# A nanobody against a WXG100 family type VII secretion target

A serine sits at the heart of this site, on a helical face with arginines to one side and acidic and nonpolar side chains to the other. It belongs to a bacterial WXG100 family type VII secretion target, and the binder is a 118-residue nanobody. All structures and effects on binding described here come from computational prediction, not from experiments at the bench.

Target sequence: MAKASVDPAELRHFARDLTRFNSDLEALMAGLQSRLKELERTWTDQEQKRFAQEFELTVKTLRRFLDSSAQHATFLAKKARHIEDYLQQR

Starting nanobody: QWQLVESGGGLVQAGGSLRLSCTASGFTFSDYAMGWYRQTAGNEREWVAFIRTGGRTLYADSVKGRFTISRDNAKNTVYLQMNSLKPEDTAVYYCATAGGGRKDGVSWGQGTPVTVSS

Predicted starting complex, target first:
């Protein structure tokens, strides 16, 4: 039996999982950022300022991850579609 | 193109209830977390609630216990049930979806105005 190419259904499944993970993470990040802004109305000392700076750095790192992860999800979905299209031409 | 269309806003008396709807198109709705924000004139948009792809919810402290977010994936629709409304809930309410790999991070609808009178 010839070595088979990857199963497009498995690619779609992982791409969907990754898309759902990314979207949920963005929602959780947005909620935490909003709740931190509310906390900052009454928490205004030097510890708050340090925490907010570190938290913003963490958010920026997560956004870079989300950008890369979104590109991966798009790539996987496109690869699955190209394999399916190729197979139907036969 | 991703589209979000809000509806259900209007005028309601304090203590009343209102249900907002947001219908989505242009993407696989069940794969995305959905949310609501609100905005009063001269202020930044304020986060209200999110519902994740698996259905778990998160609320701002100001609405917790009074508002309920829900989704119907078969209808590509997210809802916001607003109970025990207060004049301070007066705002334009926006449906939003988080992410999907976009650099902006959020796609928005046009908004539906809600006015709560005394």
């Amino acid at each position: 039996m010839a070595k088979a190419s990857v199963d497009p259904a498995e690619l779609r499944h992982f791409a969907r999982d990754l898309t759902r993970f990314n979207s949920d993470l963005e929602a959780l990040m947005a909620g935490l950022q909003s709740r931190l802004k509310e906390l900052e109305r009454t928490w205004t000392d030097q510890e708050q300022k340090r925490f907010a700076q570190e938290f913003e750095l963490t958010v920026k790192t997560l956004r870079r991850f989300l950008d890369s992860s979104a590109q991966h999800a798009t790539f996987l979905a496109k690869k699955a579609r190209h394999i399916e299209d190729y197979l139907q031409q036969r | 193109q991703w589209q979000l269309v809000e509806s259900g806003g209007g005028l309601v008396q304090a203590g009343g209830s209102l249900r907002l709807s947001c219908t989505a198109s242009g993407f696989t709705f069940s794969d995305y977390a959905m949310g609501w924000y609100r905005q009063t004139a001269g202020n930044e948009r304020e986060w209200v609630a999110f519902i994740r792809t698996g259905g778990r919810t998160l609320y701002a402290d100001s609405v917790k216990g009074r508002f309920t977010i829900s989704r119907d994936n078969a209808k590509n629709t997210v809802y916001l049930q607003m109970n025990s409304l207060k004049p301070e809930d007066t705002a334009v309410y926006y449906c939003a979806t988080a992410g999907g790999g976009r650099k902006d991070g959020v796609s928005w609808g046009q908004g539906t105005p809600v006015t709560v009178s005394s």

Numbering runs sequentially along each chain and follows no antibody scheme. In the starting model that serine, target S23, hydrogen-bonds to the backbone of binder A33 in CDR1 and A98 in CDR3. Binder D31 pairs with target R20, CDR2 covers the stretch around target D24, A27 and L28, and framework W47 rests against target G31 and S34. This design is the first lead, and each mutant is built on the current lead and compared with it.

1. The predicted verdict on G105N is neutral for binding. The CDR3 glycine only grazes target E26, and the asparagine finds no lasting partner. Binder Y32 also slips away from target S23, at no evident cost. Position 105 seems to offer an added amide little to do, and the starting design remains the current lead.

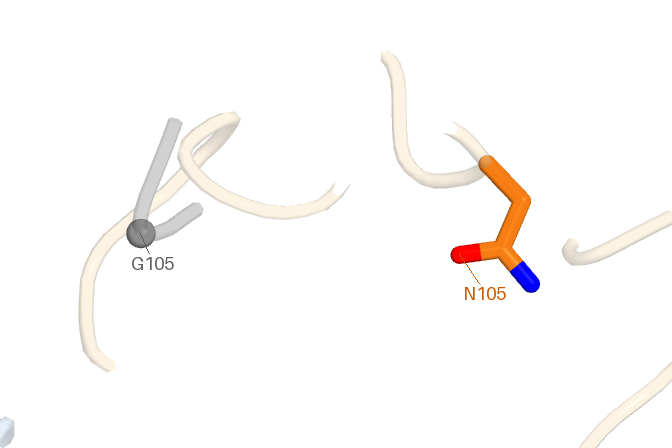
G105N, with the old binder laid onto the new pose, the old side chain gray and the new one orange; target residues, blue in close-ups, are here too distant to draw. Only one of the repeated predictions is pictured each time, with dashes for its possible hydrogen bonds; the text follows the consensus of the predictions, so the two can differ.

2. The S30R mutant is a keeper, predicted to bind the target better. In CDR1, the serine only brushes target R20, whereas the arginine lies against target R16 and brings its positive charge near both R16 and R20. The added contact surface may outweigh the repulsion, but the contacts do not really explain the gain. S30R is carried forward.

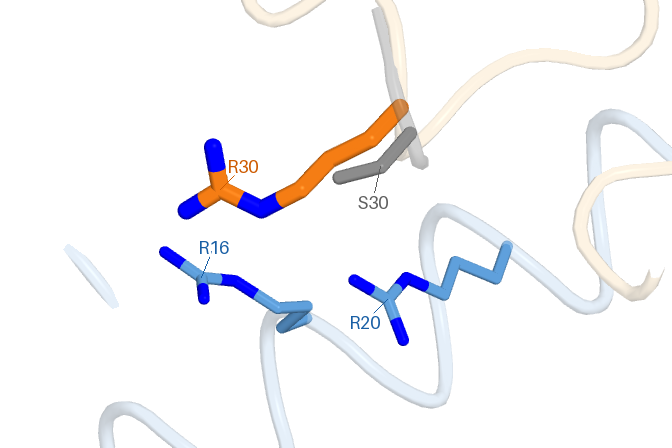
S30R beside target R16 and R20.

3. D31Q/R52H is a computed regression from the current lead. In CDR1, glutamine still leans on target R16 and R20 but gives up the aspartate's salt bridges to them. In CDR2, histidine touches target D24 and L28 as the arginine does. The lost charge pairing is the obvious suspect, although this mutant cannot separate the substitutions. Neither is kept.

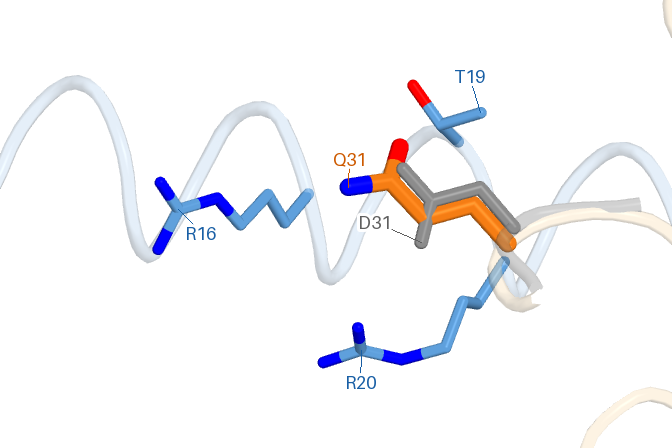
D31Q with target R16, T19 and R20.

4. R102T is a predicted loss for binding. The CDR3 arginine forms a salt bridge with target D67, while the short, neutral threonine has no persistent contact with the target. Binder A98 also loses touch with target A27. The arginine probably helps hold CDR3 in place in this design, and it stays.

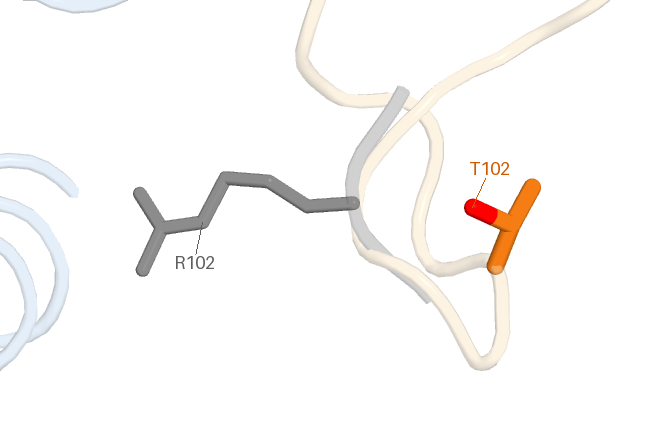
R102T, with the old binder laid onto the new pose and no target residue near enough to draw.

5. Y32L destabilizes the modelled complex. The CDR1 tyrosine lies across target T19 and S23, and leucine hardly reaches either. New contacts appear elsewhere, including binder F50 with target A30 and binder R102 with target R63, but they do not compensate. A broad ring likely covers these small polar residues better than a branched aliphatic group can. Y32 is retained.

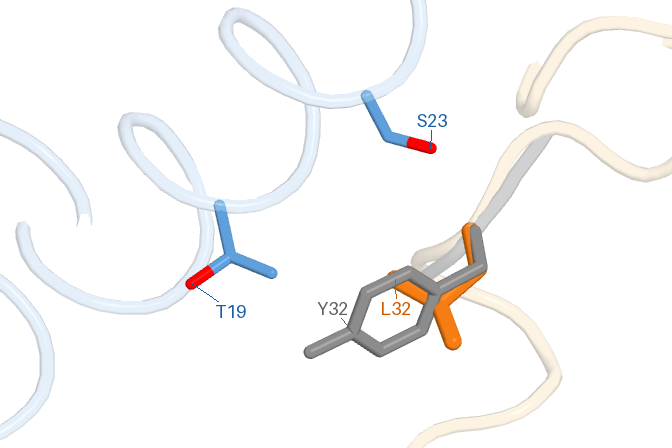
Y32L next to target T19 and S23.

6. With A98D/R102L installed, the nanobody is expected to be a far inferior binder. In the current lead, these CDR3 residues both engage the target, A98 against E26 and A27, and R102 through its salt bridge to D67. The mutant cannot be placed reliably, so its contacts are unknown. Putting a carboxylate beside target E26 while removing a favorable positive charge could plausibly do the damage, but the shares cannot be assigned. Both are discarded.

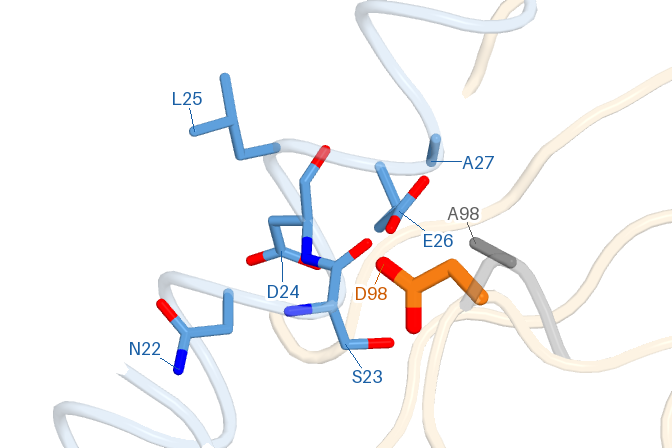
A98D, with the mutant laid onto the earlier design's pose, among target N22, S23, D24, L25, E26 and A27.

7. For D104S, the computed verdict is stabilizing. The CDR3 aspartate has no settled partner, whereas serine hydrogen-bonds to target D67 through both backbone and side chain. Next door, binder G105 gains a backbone hydrogen bond to target E26. Removing a negative charge may be what lets the loop approach these acidic residues. D104S joins S30R in the current lead.

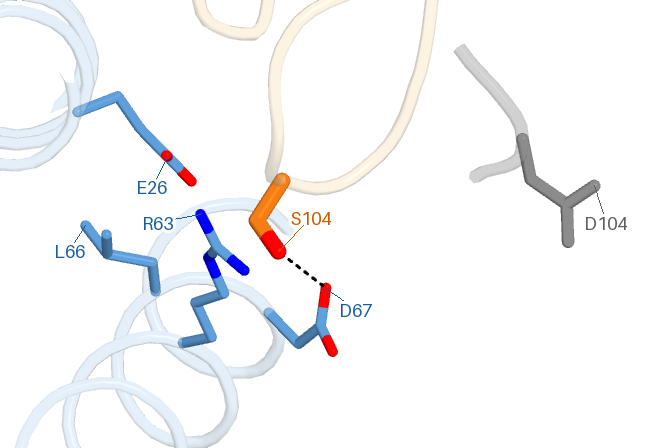
D104S, with the old binder laid onto the new pose, near target E26, R63, L66 and D67.

8. The A98G mutant is one to drop, with weaker predicted binding. Alanine rests against target E26 and makes a backbone hydrogen bond to target S23. Glycine only skims S23, E26 and A27. The methyl group probably fills a small space and also restrains the CDR3 backbone, which would explain why deleting a side chain costs a main-chain bond.

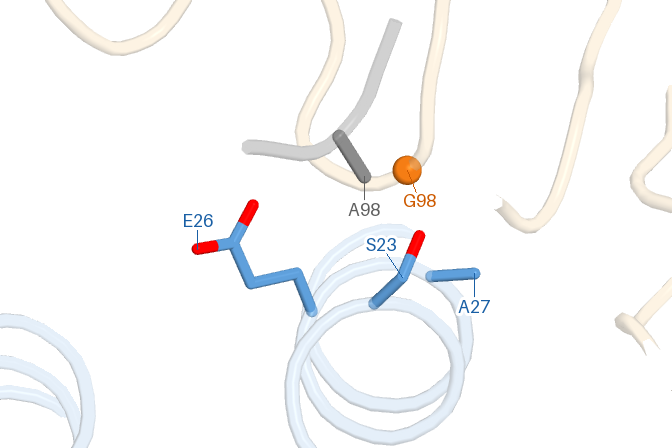
A98G facing target S23, E26 and A27.

9. D31Q, now on its own, is a predicted step back from the current lead. Glutamine again stays in contact with target R16 and R20 without the salt bridges, and a new contact between binder L58 and target L28 does not make up for them. This points to the charge as the useful feature of binder D31, which is retained. D31Q could thus account for mutant 3, leaving the effect of R52H unresolved.

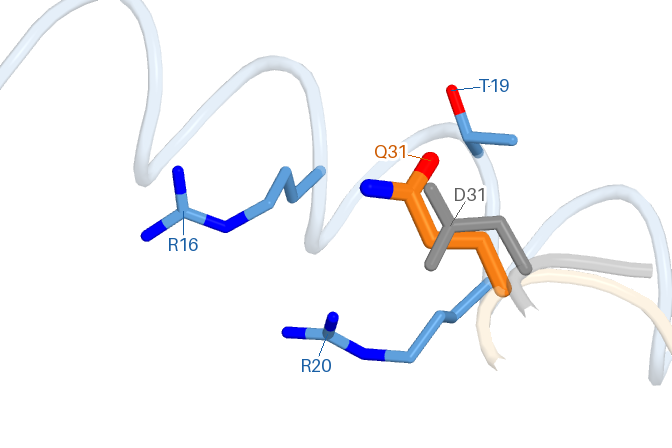
D31Q alongside target R16, T19 and R20.

10. R30E/R52L is a gain for modelled binding. At binder position 30, glutamate replaces like-charge crowding with salt bridges to target R16 and R20. At position 52, leucine keeps the contacts with target D24 and L28, and binder L58 also settles against L28. Both make chemical sense, one complementing the arginines and the other offering a nonpolar surface to a leucine, but neither can be credited separately. Both enter the current lead, alongside S104.

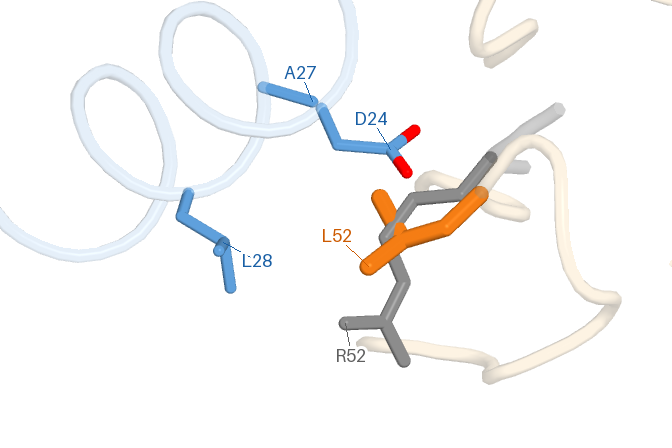
R52L against target D24, A27 and L28.

11. A33E/A98N strongly destabilizes the predicted complex. Both binder positions keep their backbone hydrogen bonds to target S23. The CDR1 glutamate now presses against target S23 and A27, while the CDR3 asparagine touches target E26 but no longer A27, and binder G105 loses its bond to E26. Larger polar groups may be hard to accommodate so close to the helix, particularly an acid near other acids. Either substitution could be responsible, and both alanines stay.

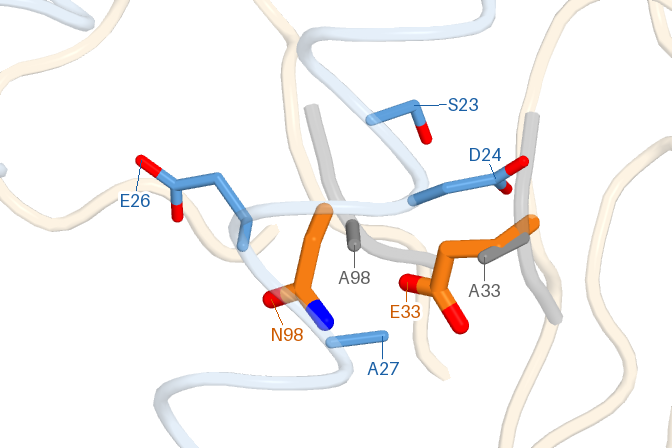
A33E and A98N around target S23, D24, E26 and A27.

12. Carrying D31E/T53W, the nanobody is expected to be an inferior binder. The longer acid at position 31 keeps the salt bridge to target R20 but loses the one to R16. In CDR2, tryptophan preserves the contact with R20 and the backbone bond to target D24, but loses threonine's side-chain hydrogen bond and close fit to D24. Each substitution gives up a polar interaction, so both may contribute, and neither is adopted.

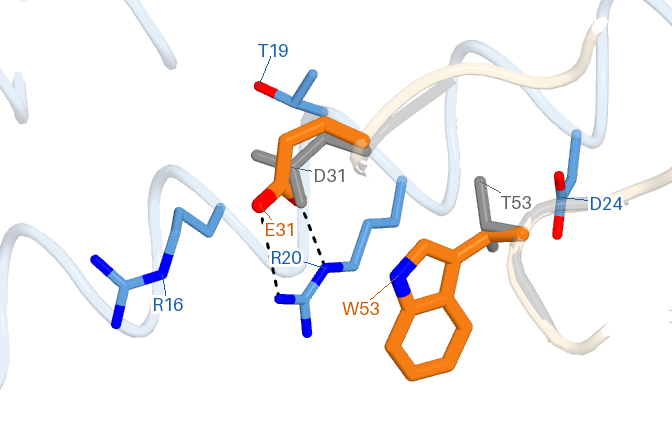
D31E and T53W with target R16, T19, R20 and D24.

13. The verdict on S104K is neutral for computed binding. Lysine makes no sustained contact, so the hydrogen bond to target D67 disappears, as does the one from binder G105 to target E26. That they can go without cost changes the reading of mutant 7: its gain probably owes more to removing the aspartate than to the serine's bonds. The current lead keeps S104.

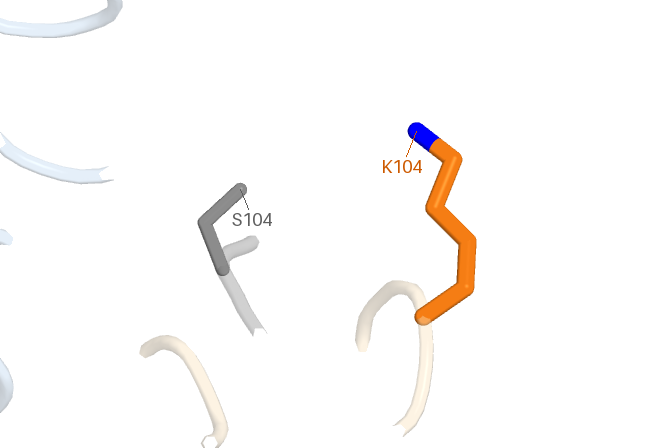
S104K, with the old binder laid onto the new pose and no target residue within drawing range.

14. The A33K/T53Y mutant is a clear drop, predicted to bind far worse. Lysine keeps the backbone bond to target S23 and adds bulk against S23 and A27. Tyrosine gains a hydrogen bond to target R20 but forfeits the side-chain bond to target D24. In CDR3, A98 parts from target A27 and G105 from target E26. Long residues of either charge at position 33 have now accompanied large losses, which suggests crowding, although both come paired with another substitution.

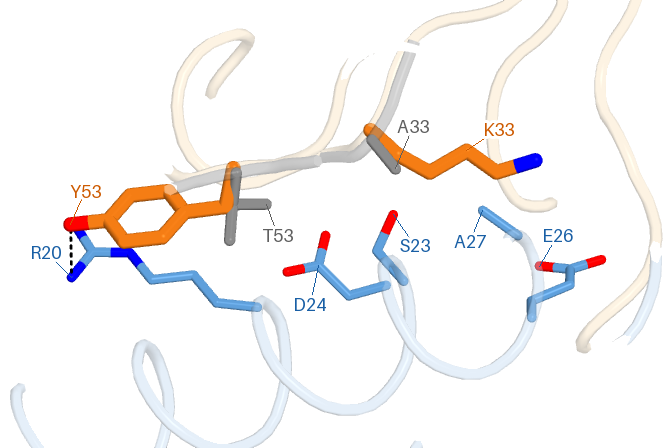
A33K and T53Y among target R20, S23, D24, E26 and A27.

15. A98T gives no real change from the current lead in predicted binding. Threonine preserves alanine's backbone bond to target S23 and its contacts with target E26 and A27, and adds hydrogen bonds to the side chain and backbone of S23. These may only repay the cost of taking a hydroxyl out of water. The position evidently has room for a little more than a methyl, but A98 stays.

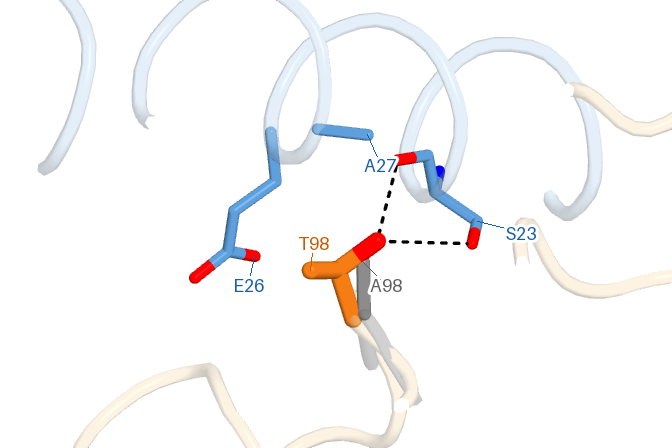
A98T beside target S23, E26 and A27.

16. G54S is binding-neutral in the model. Glycine and serine alike make only glancing contact with target D24. This CDR2 position appears to lie at the rim of the interface, where a small side chain neither helps nor obstructs. The substitution is not taken up.

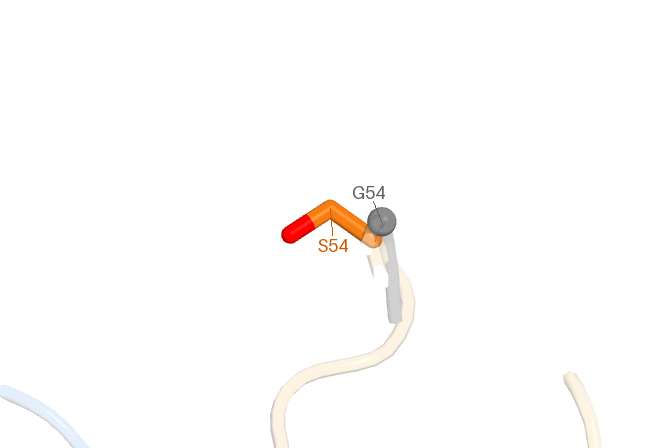
G54S, with no target residue close enough to show.

17. R56K leaves the predicted stability of the complex about the same. The CDR2 arginine just reaches target L28, and lysine has no consistent contact. The charge is conserved and the lost contact is marginal, so there is presumably little at stake. The current lead retains R56.

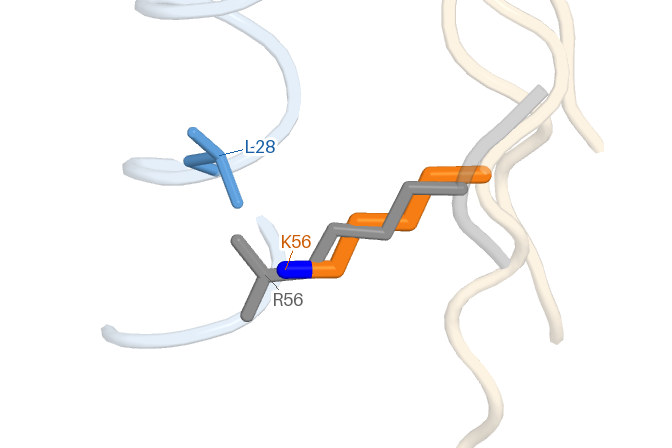
R56K near target L28.

18. With F50Y in place, the nanobody is expected to be an equivalent binder. The CDR2 phenylalanine sits over target A27, and tyrosine covers both A27 and A30. The shared ring likely does the useful work over these small nonpolar residues, with the hydroxyl merely tolerated. F50 remains.

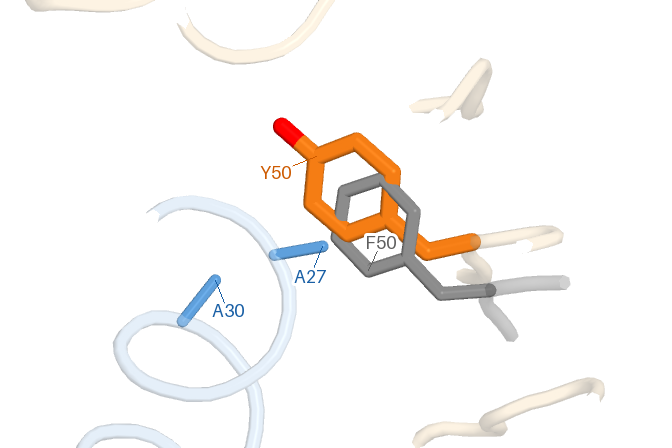
F50Y over target A27 and A30.

19. For Y32F, the modelled verdict is neutral. In the current lead the tyrosine contacts target T19, and phenylalanine contacts both T19 and S23. Set beside the loss with leucine, this suggests that the aromatic ring matters at this CDR1 position and the hydroxyl is dispensable. Y32 is left as it is.

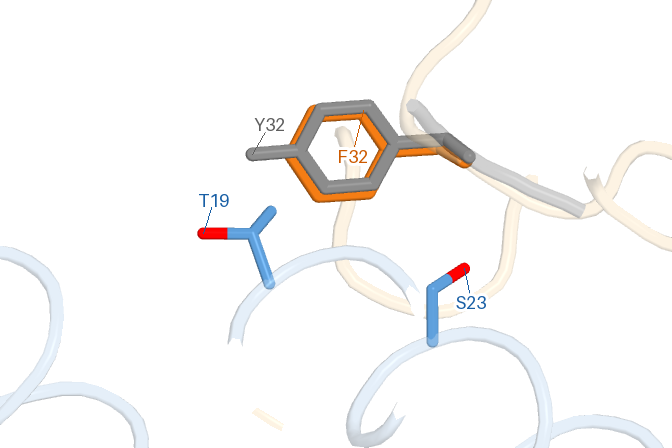
Y32F against target T19 and S23.

The best design overall is mutant 10, which differs from the start by S30E/R52L/D104S. It is predicted to bind far better than the starting nanobody, and its interface is modelled with confidence.

Final nanobody: QWQLVESGGGLVQAGGSLRLSCTASGFTFEDYAMGWYRQTAGNEREWVAFILTGGRTLYADSVKGRFTISRDNAKNTVYLQMNSLKPEDTAVYYCATAGGGRKSGVSWGQGTPVTVSS

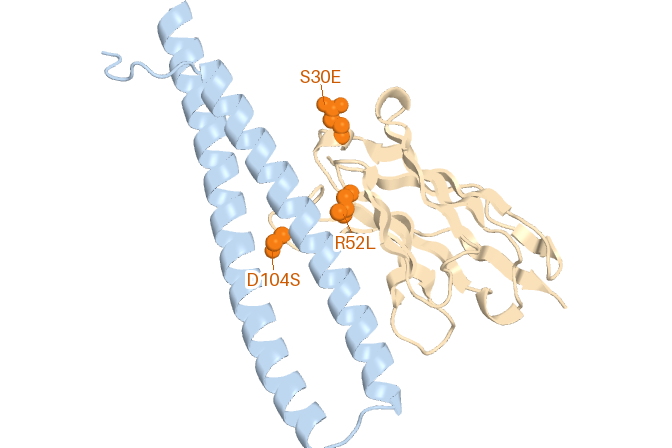
The whole final complex, with the target pale blue, the binder pale orange and the side chains that differ from the start as orange spheres.

The predictions favor a binder that follows the changing chemistry along this helical face. Opposite target R16 and R20, the best design has acids at binder positions 30 and 31. The case is firmest for aspartate at 31, since arginine also improves on serine at 30 and glutamate arrives only together with R52L. Around target T19 and S23, the preference is for an aromatic ring at binder 32 and small residues at 33 and 98, whose backbones bond to the serine. Alanine serves at 33, and alanine or threonine at 98.

Further along, the favored design has binder T53 hydrogen-bonded to target D24, an aromatic residue at 50 over target A27, and leucines at 52 and 58 against target L28. The framework extends the interface, with W47 on target G31 and S34 and E44 paired with target K37. Near target E26 and D67, serine and lysine do about equally well at binder 104. Arginine is worth keeping at binder 102, although its salt bridge is not among the final contacts.

The predictions argue against aspartate at binder 104, glutamine at 31, leucine at 32 and glycine at 98. Less certainly, because the evidence comes from paired substitutions, they also disfavor long charged side chains at 33, aspartate or asparagine at 98, and large aromatics at 53.